The target was a YchJ-like middle NTF2-like domain-containing protein from Pseudomonadota.

Target sequence, possibly a single domain: MNHCPCGYTKPYSECCGQYIEKGRAAPTPEALMRSRYSAFVVGNLEYLNQTMKGKAAEEFDMEETKRWLTNVTWLSLTVTSAKIKTPKLGFVIFEARYQANGQLHVMREKSEFHFDEGHWYYVAGKALNPHIGTK

Starting nanobody, numbered sequentially like the target: EVQLVESGGGLVQPGGSLRLSCAASGFKFYKTSNAWFRQAPGKEREFVAESHRTNMMSYGASVVGRFTMSRDDSKNTVYLQMNSLRAEDTAVYYCAAQNKGGPNSPFAYWGQGTLVTVSS

Computed backbone of the complex, before any changes:
């Protein structure tokens, strides 16, 4: 697939690869969230580690995440809401679909992001009940 | 000896609700991955919900929006709240837990199951 895993139609190298591989700071909470999803897809655990602070960083286990990803096939990402509440605080609501052990998994999360010294960081996520939208 | 015991199954009308419980002995749910699966007669076992050891939660596509998994660490018990039940939710529901902390490790411990029947 030529498109970036995050769901945009650009190639990865022109989309999330700018943040993950080229070191550009993601300019918004949504850009960071999409780049972190793409990092899961391509298996770049250092990018995940570098883009977290707070509770997310405290709970992150690189070895367990690496093991988890060996049997995960990512299917899609849908961002349903992205908001910057203050210059230092943003939220993204998303749904990710993946296959693990032959089973389809659906994950919904409201993710909290903080801006600190020129960079956005993922700091916490709250699992959401299923979406209210189409069904 | 590890034991998982499901309860809360029964007969319910379509559109109704049930709450399943899974109590563990000889094993702590805290910081482990635990899940619910179900199996209807003549069908393969289907993933229902997982509480990952990192507090991430995921659901099967057929139940997302209707089912919610939770855990009470003080009672060493996991729950499955099932709302808006449909006839196709009729199945034996199994609680499962991983022996090791890896998300891709096979579930090592299984309960005997509790039957949920949704009939019109």
């Amino acid at each position: 697939m030529n498109h970036c895993p995050c769901g945009y139609t650009k190639p990865y190298s022109e989309c999330c690869g700018q943040y993950i591989e080229k070191g550009r700071a993601a300019p918004t909470p949504e850009a960071l969230m999409r780049s972190r999803y793409s990092a899961f897809v391509v298996g770049n655990l250092e990018y995940l580690n570098q883009t977290m602070k707070g509770k997310a960083a405290e709970e992150f286990d690189m070895e367990e995440t690496k093991r988890w990803l060996t049997n995960v096939t990512w299917l899609s990402l849908t961002v349903t809401s992205a908001k910057i509440k203050t210059p230092k605080l943003g939220f993204v609501i998303f749904e990710a679909r993946y296959q693990a052990n032959g089973q389809l998994h659906v994950m919904r999360e409201k993710s909290e992001f903080h801006f600190d010294e020129g960079h956005w960081y993922y700091v916490a996520g709250k699992a959401l009940n299923p979406h209210i939208g189409t069904k | 000896e590890v034991q998982l015991v499901e309860s809360g199954g029964g007969l319910v009308q379509p559109g109704g609700s049930l709450r399943l419980s899974c109590a563990a002995s000889g094993f702590k749910f805290y910081k482990t991955s635990n899940a619910w699966f179900r199996q209807a007669p003549g069908k393969e076992r289907e993933f229902v919900a997982e509480s990952h050891r990192t507090n991430m939660m995921s659901y099967g596509a057929s139940v997302v929006g209707r089912f919610t998994m939770s855990r009470d660490d003080s009672k060493n018990t996991v729950y499955l709240q099932m709302n808006s039940l449909r006839a196709e939710d009729t199945a034996v529901y199994y609680c499962a837990a991983q022996n090791k902390g890896g998300p891709n490790s096979p579930f090592a411990y299984w309960g005997q199951g509790t039957l949920v029947t949704v009939s019109s």

Every structure and every effect on binding described here was predicted by computation, not measured.

## Variant 1: positions 100 and 105

Lys100Arg + Ser105Leu was a far poorer predicted binder than the starting design, which served as the first reference. Neither CDR3 residue had held a steady contact with the target, and the variant could not be placed reliably, so the contacts left the loss unexplained.

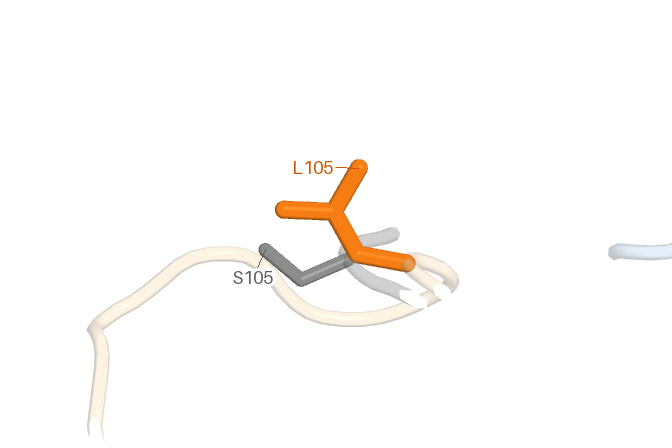
Ser105Leu, with the old side chain in gray and the new in orange; target residues, blue in other close-ups, are too distant to appear. These views use one predicted model apiece and draw its polar contacts as dashes; the discussion ignores those that don't recur across predictions.

## Variant 2: positions 58 and 103

With Ser58Gly + Pro103Ile, predicted affinity fell steeply. Ser58 in CDR2 had rested against target Tyr98 and His105 and hydrogen-bonded to the histidine, whereas Pro103 in CDR3 had no lasting partner. No dependable binding arrangement emerged. Losing the serine hydroxyl was a plausible cause, though the swaps were not tested separately.

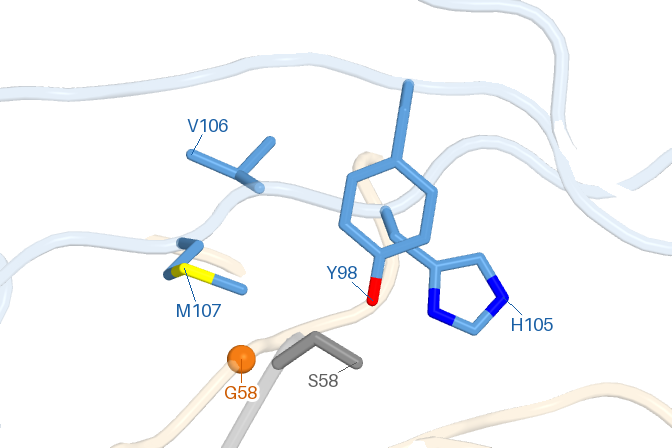
Ser58Gly beside target Tyr98, His105, Val106 and Met107.

## Variant 3: positions 58 and 59

The modelled interface deteriorated severely with Ser58Tyr + Tyr59Gly. Binder Tyr59 had formed a backbone-to-backbone hydrogen bond with Val106 in a target strand, but the variant's placement was uncertain. A tyrosine may have crowded the serine's site, while glycine, which retains the bonding atoms, may have made the backbone too flexible.

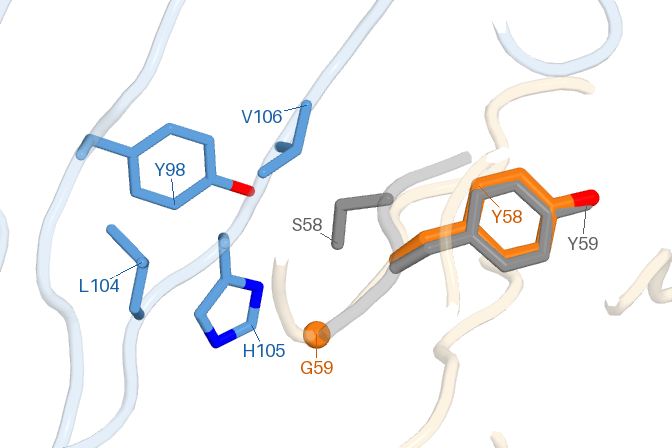
Ser58Tyr + Tyr59Gly, overlaid on the reference pose, near target Tyr98, His105 and Val106.

## Variant 4: positions 50 and 103

Glu50Gln + Pro103Gly left predicted affinity about the same, and the reference was kept. In CDR2, Gln50 grazed target His105 just as the glutamate had. Binder Gly103 gained a backbone hydrogen bond to target Glu64, and binder His52 gained a hydrogen bond to target Tyr98. The added bonds brought no evident net benefit.

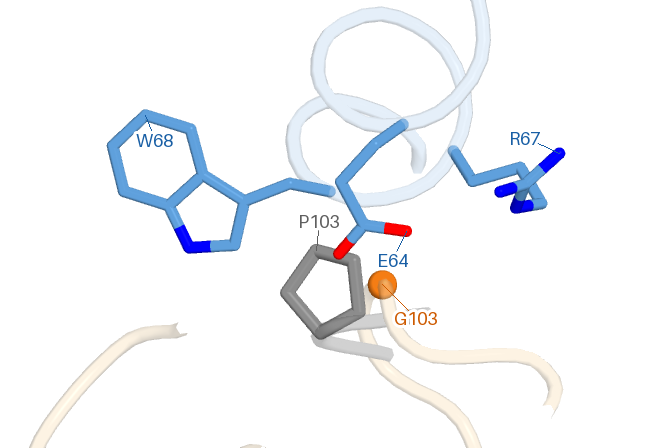
Pro103Gly with target Glu64, Arg67 and Trp68.

## Variant 5: positions 54 and 58

Thr54Gly + Ser58Arg gave a much poorer predicted binder, whose position on the target was unresolved. Thr54 in CDR2 had only brushed target Glu59, so suspicion fell mainly on position 58. Arginine was probably too long to reproduce the serine's fit against target Tyr98 and His105.

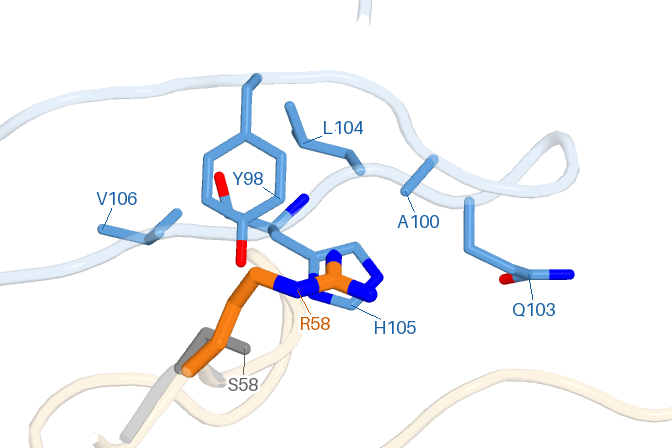
Ser58Arg, overlaid on the reference pose, among target Tyr98, Gln103, His105 and Val106.

## Variant 6: positions 53 and 59

Predicted affinity fell sharply with Arg53Lys + Tyr59Thr. Arg53 in CDR2 had formed a salt bridge with Glu64 in a target helix. Lysine kept the charge, and threonine could in principle have kept the backbone bond to target Val106, yet no reliable complex resulted. Side-chain shape may therefore have mattered at one or both positions.

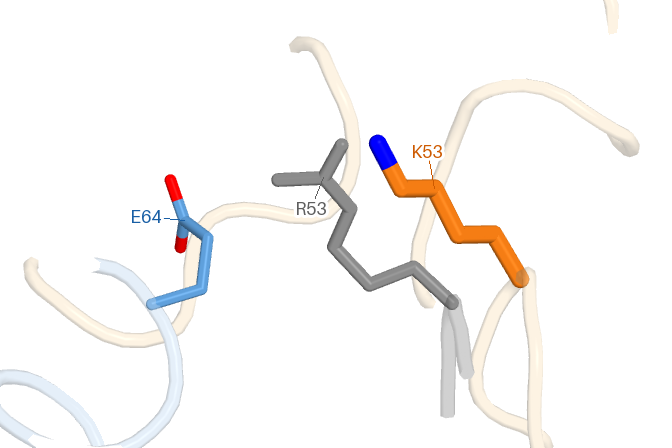
Arg53Lys, overlaid on the reference pose, beside target Glu64.

## Variant 7: positions 103 and 104

Pro103Val + Asn104Phe was a poorer predicted binder. Neither original CDR3 residue had engaged the target steadily. Val103 now lay against target Arg67, but Phe104 found no regular partner. An aromatic ring left unburied may have been a liability, although the contacts alone did not account for the decline.

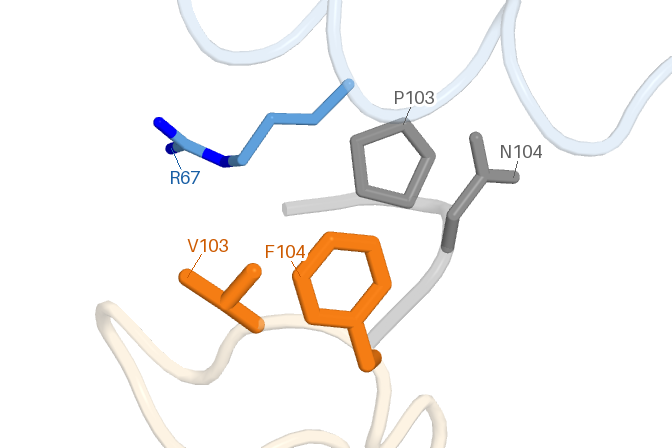
Pro103Val + Asn104Phe near target Arg67, with the reference overlaid on the new pose.

## Variant 8: positions 52 and 103

With His52Arg + Pro103Lys, predicted affinity rose sharply, and this variant became the reference. His52 in CDR2 had only skimmed target Trp68. Arg52 lay against that ring and formed a salt bridge with target Glu64, while binder Arg53 lost its own bridge to that residue. Binder Met56 also gained contact with target Tyr98.

Arginine's long, flat-ended, positive side chain seemed well suited to a site with an acid beside an aromatic ring. Lys103, like the proline before it, made no steady contact, so Arg52 was the likelier contributor, though no variant isolated it.

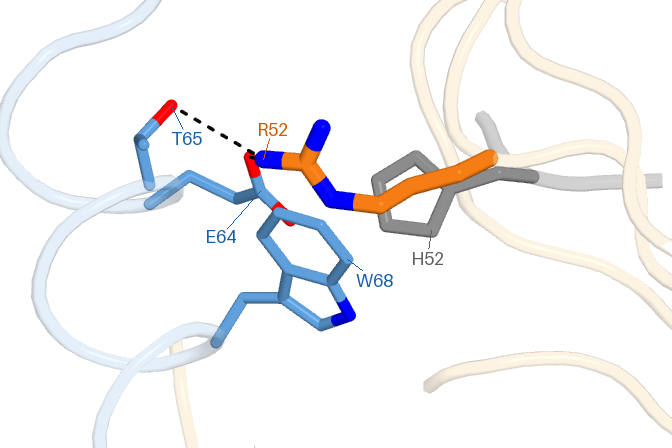
His52Arg facing target Glu64, Thr65 and Trp68.

## Variant 9: positions 55 and 57

The modelled interface improved with Asn55Ser + Met57Ile, and both CDR2 swaps were carried into the reference. Asn55 had hydrogen-bonded to target Glu59, whereas Ser55 only grazed target Gly125 and Ala127. Ile57 kept the methionine's contact with target Ala127. Elsewhere, binder Tyr59 gained contact with target Pro130, and framework Ala61 parted from target Leu104. The smaller serine and stiffer isoleucine may have let the segment settle more favorably despite the lost bond.

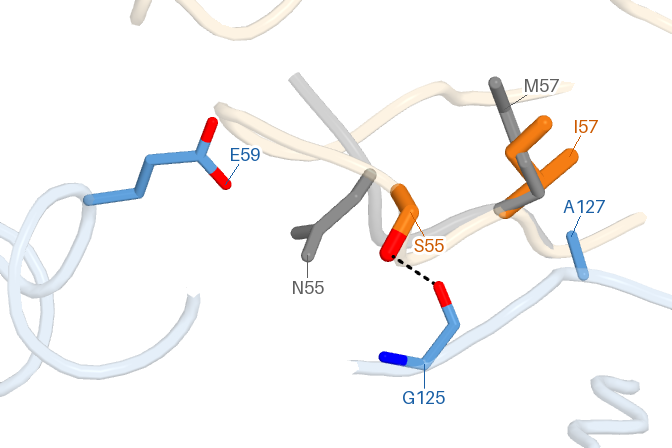
Asn55Ser + Met57Ile with target Glu59, Gly125 and Ala127.

## Variant 10: positions 50 and 57

Glu50Leu + Ile57Phe was a far poorer predicted binder than the new reference. Leu50 still met target His105, and Phe57 still met target Ala127. However, framework Phe47 lost its backbone hydrogen bond to target Gln103, and binder Met56 and Tyr59 separated from target Tyr98 and Pro130, respectively. The bulkier ring, or the loss of polarity at position 50, may have disturbed the surrounding fit.

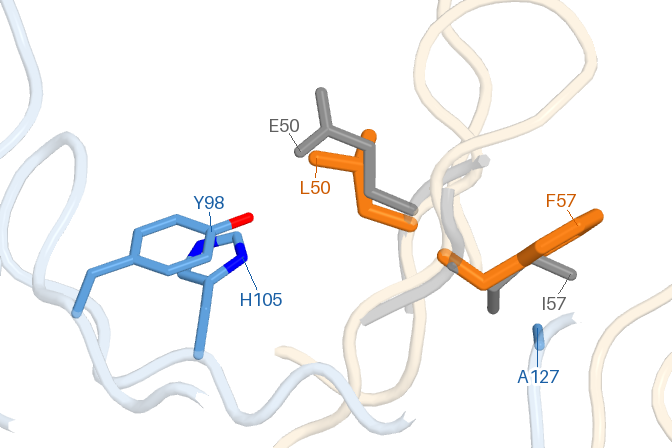
Glu50Leu + Ile57Phe with target Tyr98, His105 and Ala127.

## Variant 11: positions 55 and 106

Predicted affinity fell with Ser55Leu + Pro106Asn. Leu55 reached target Glu59, while Asn106 in CDR3 lost the proline's faint contact with target Asn101. Binder Ser58 gained packing against target Tyr98 and Met107, and binder Ala61 against target Leu104. In exchange, binder Met56 left target Tyr98, and binder Tyr59 and Val64 left target Pro130. A hydrophobic leucine beside an acid was perhaps poor compensation for those losses.

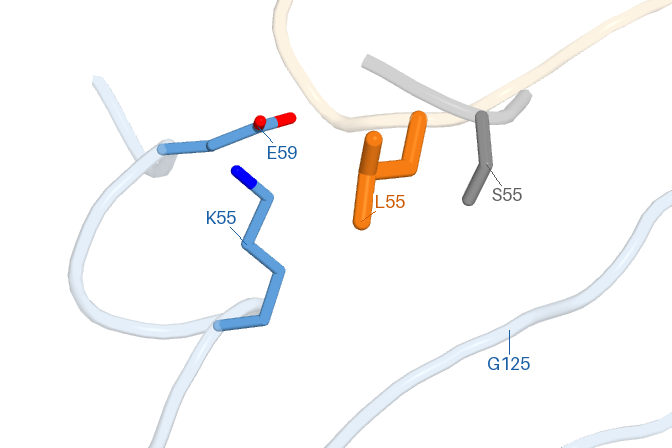
Ser55Leu near target Lys55, Glu59 and Gly125.

## Variant 12: positions 50 and 59

Under Glu50Ile + Tyr59Asp, the modelled interface deteriorated greatly, and the nanobody adopted a different pose. Glu50 had lain against target His105, but Ile50 merely brushed target Thr73, Leu75 and Gln99. Asp59 grazed target Leu104 and kept neither the bond to target Val106 nor the contact with target Pro130. A short, charged side chain was probably a poor substitute for tyrosine beside these nonpolar residues.

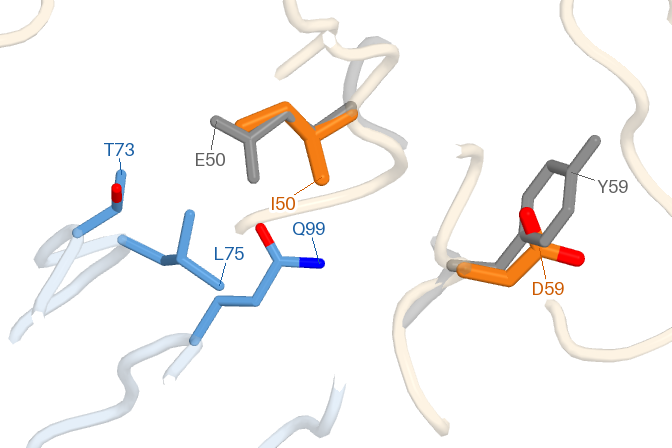
Glu50Ile + Tyr59Asp with target Thr73, Leu75 and Gln99, the reference overlaid on the new pose.

## Variant 13: positions 52 and 102

Arg52Val + Gly102Glu made a much poorer predicted binder. Val52 still touched target Trp68 but lacked the arginine's salt bridge to target Glu64 and hydrogen bond to target Thr65. In CDR3, Glu102 only skimmed target Arg67, as the glycine had. Binder Met56 left target Tyr98, and binder Tyr59 and Val64 left target Pro130. New contacts, including a hydrogen bond from binder Asn104 to target Thr70, did not compensate. Hydrophobic contact alone appeared insufficient at position 52.

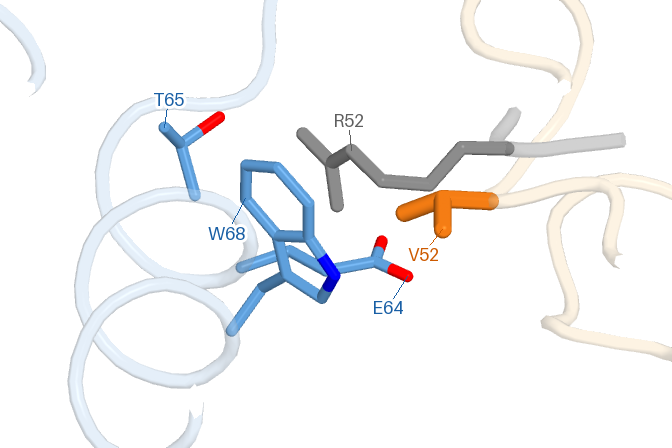
Arg52Val facing target Glu64, Thr65 and Trp68.

## Variant 14: positions 52 and 54

With Arg52Gly + Thr54Asp, predicted affinity fell steeply. Gly52 retained none of the arginine's contacts, and Asp54 lost the threonine's packing against target Glu59. The nanobody shifted, separating its Glu50 from target His105 and its Met56 from target Trp68 and Tyr98. Removing a positive charge and adding a negative one near the target's glutamates was probably unfavorable on both counts.

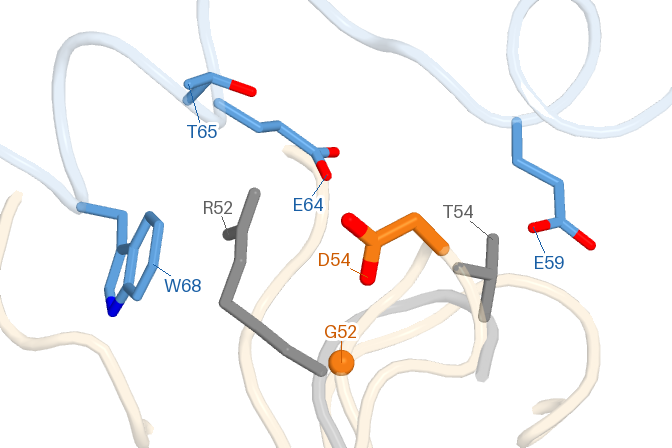
Arg52Gly + Thr54Asp with target Glu59, Glu64, Thr65 and Trp68.

## Variant 15: positions 28 and 101

Lys28Thr + Gly101Lys was about as good a predicted binder as the reference and was not carried forward. Position 28 in CDR1 had no steady partner with either side chain, and position 101 in CDR3 only brushed target Arg67 before and after. Both swaps seemed too peripheral to matter.

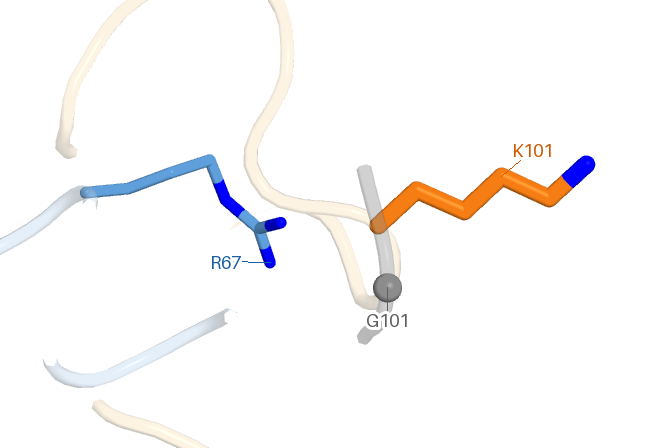
Gly101Lys near target Arg67.

## Variant 16: positions 50 and 59

The modelled interface deteriorated severely with Glu50Val + Tyr59Gly, and no trustworthy pose remained. The swaps replaced the binder side chains that had rested on target His105 and Pro130, and glycine may also have loosened the backbone pairing with target Val106. Every variant that replaced Tyr59 fared far worse, though each carried a second swap.

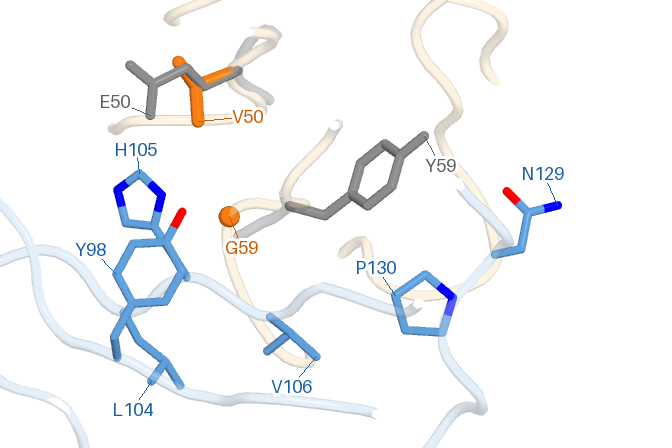
Glu50Val + Tyr59Gly, overlaid on the reference pose, near target Tyr98, His105, Val106 and Pro130.

## The resulting design

Variant 9 was the best overall and a far better predicted binder than the start, with a confidently modelled interface. It carried His52Arg + Asn55Ser + Met57Ile + Pro103Lys.

Final sequence: EVQLVESGGGLVQPGGSLRLSCAASGFKFYKTSNAWFRQAPGKEREFVAESRRTSMISYGASVVGRFTMSRDDSKNTVYLQMNSLRAEDTAVYYCAAQNKGGKNSPFAYWGQGTLVTVSS

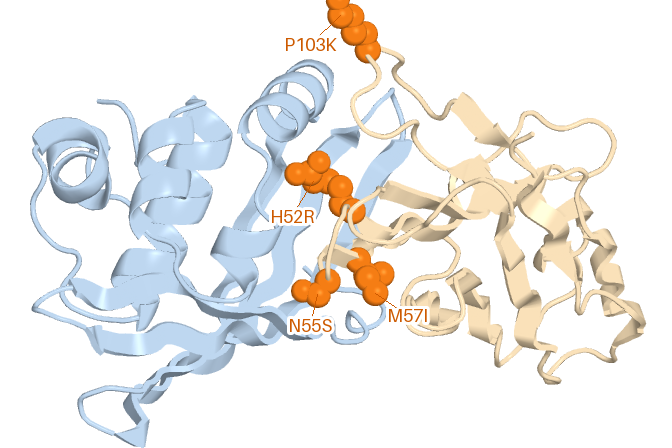
The whole final complex, with the target in pale blue, the binder in pale orange and side chains changed from the start as orange spheres.

## What the predictions favored

CDR2 carried most of the modelled interface. The predictions favored arginine at binder position 52, where one side chain paired with target Glu64, hydrogen-bonded to Thr65 and lay against Trp68. They also favored a small hydroxyl-bearing residue at 58, bonded to target Tyr98 and His105, and tyrosine at 59, with its backbone paired to target Val106 and packing against target Pro130. A small serine at 55 and a branched aliphatic isoleucine at 57 were favored as a pair.

Hydrophobic binder residues that were never varied supported this core: Met56 against target Trp68, Tyr98 and Met107, framework Phe47 against target Gln103 and His105, and framework Val64 against target Val106 and Pro130. Position 50 did best when polar, as glutamate or glutamine.

Because all swaps came in pairs, the warnings for individual positions remained inferences. The predictions disfavored hydrophobic residues at 50, valine or glycine at 52, an acid at 54, added bulk at 55 or 57, and replacement of Ser58 or Tyr59. CDR3 made little contact, yet every variant that put leucine, isoleucine, valine or phenylalanine there was a poorer predicted binder.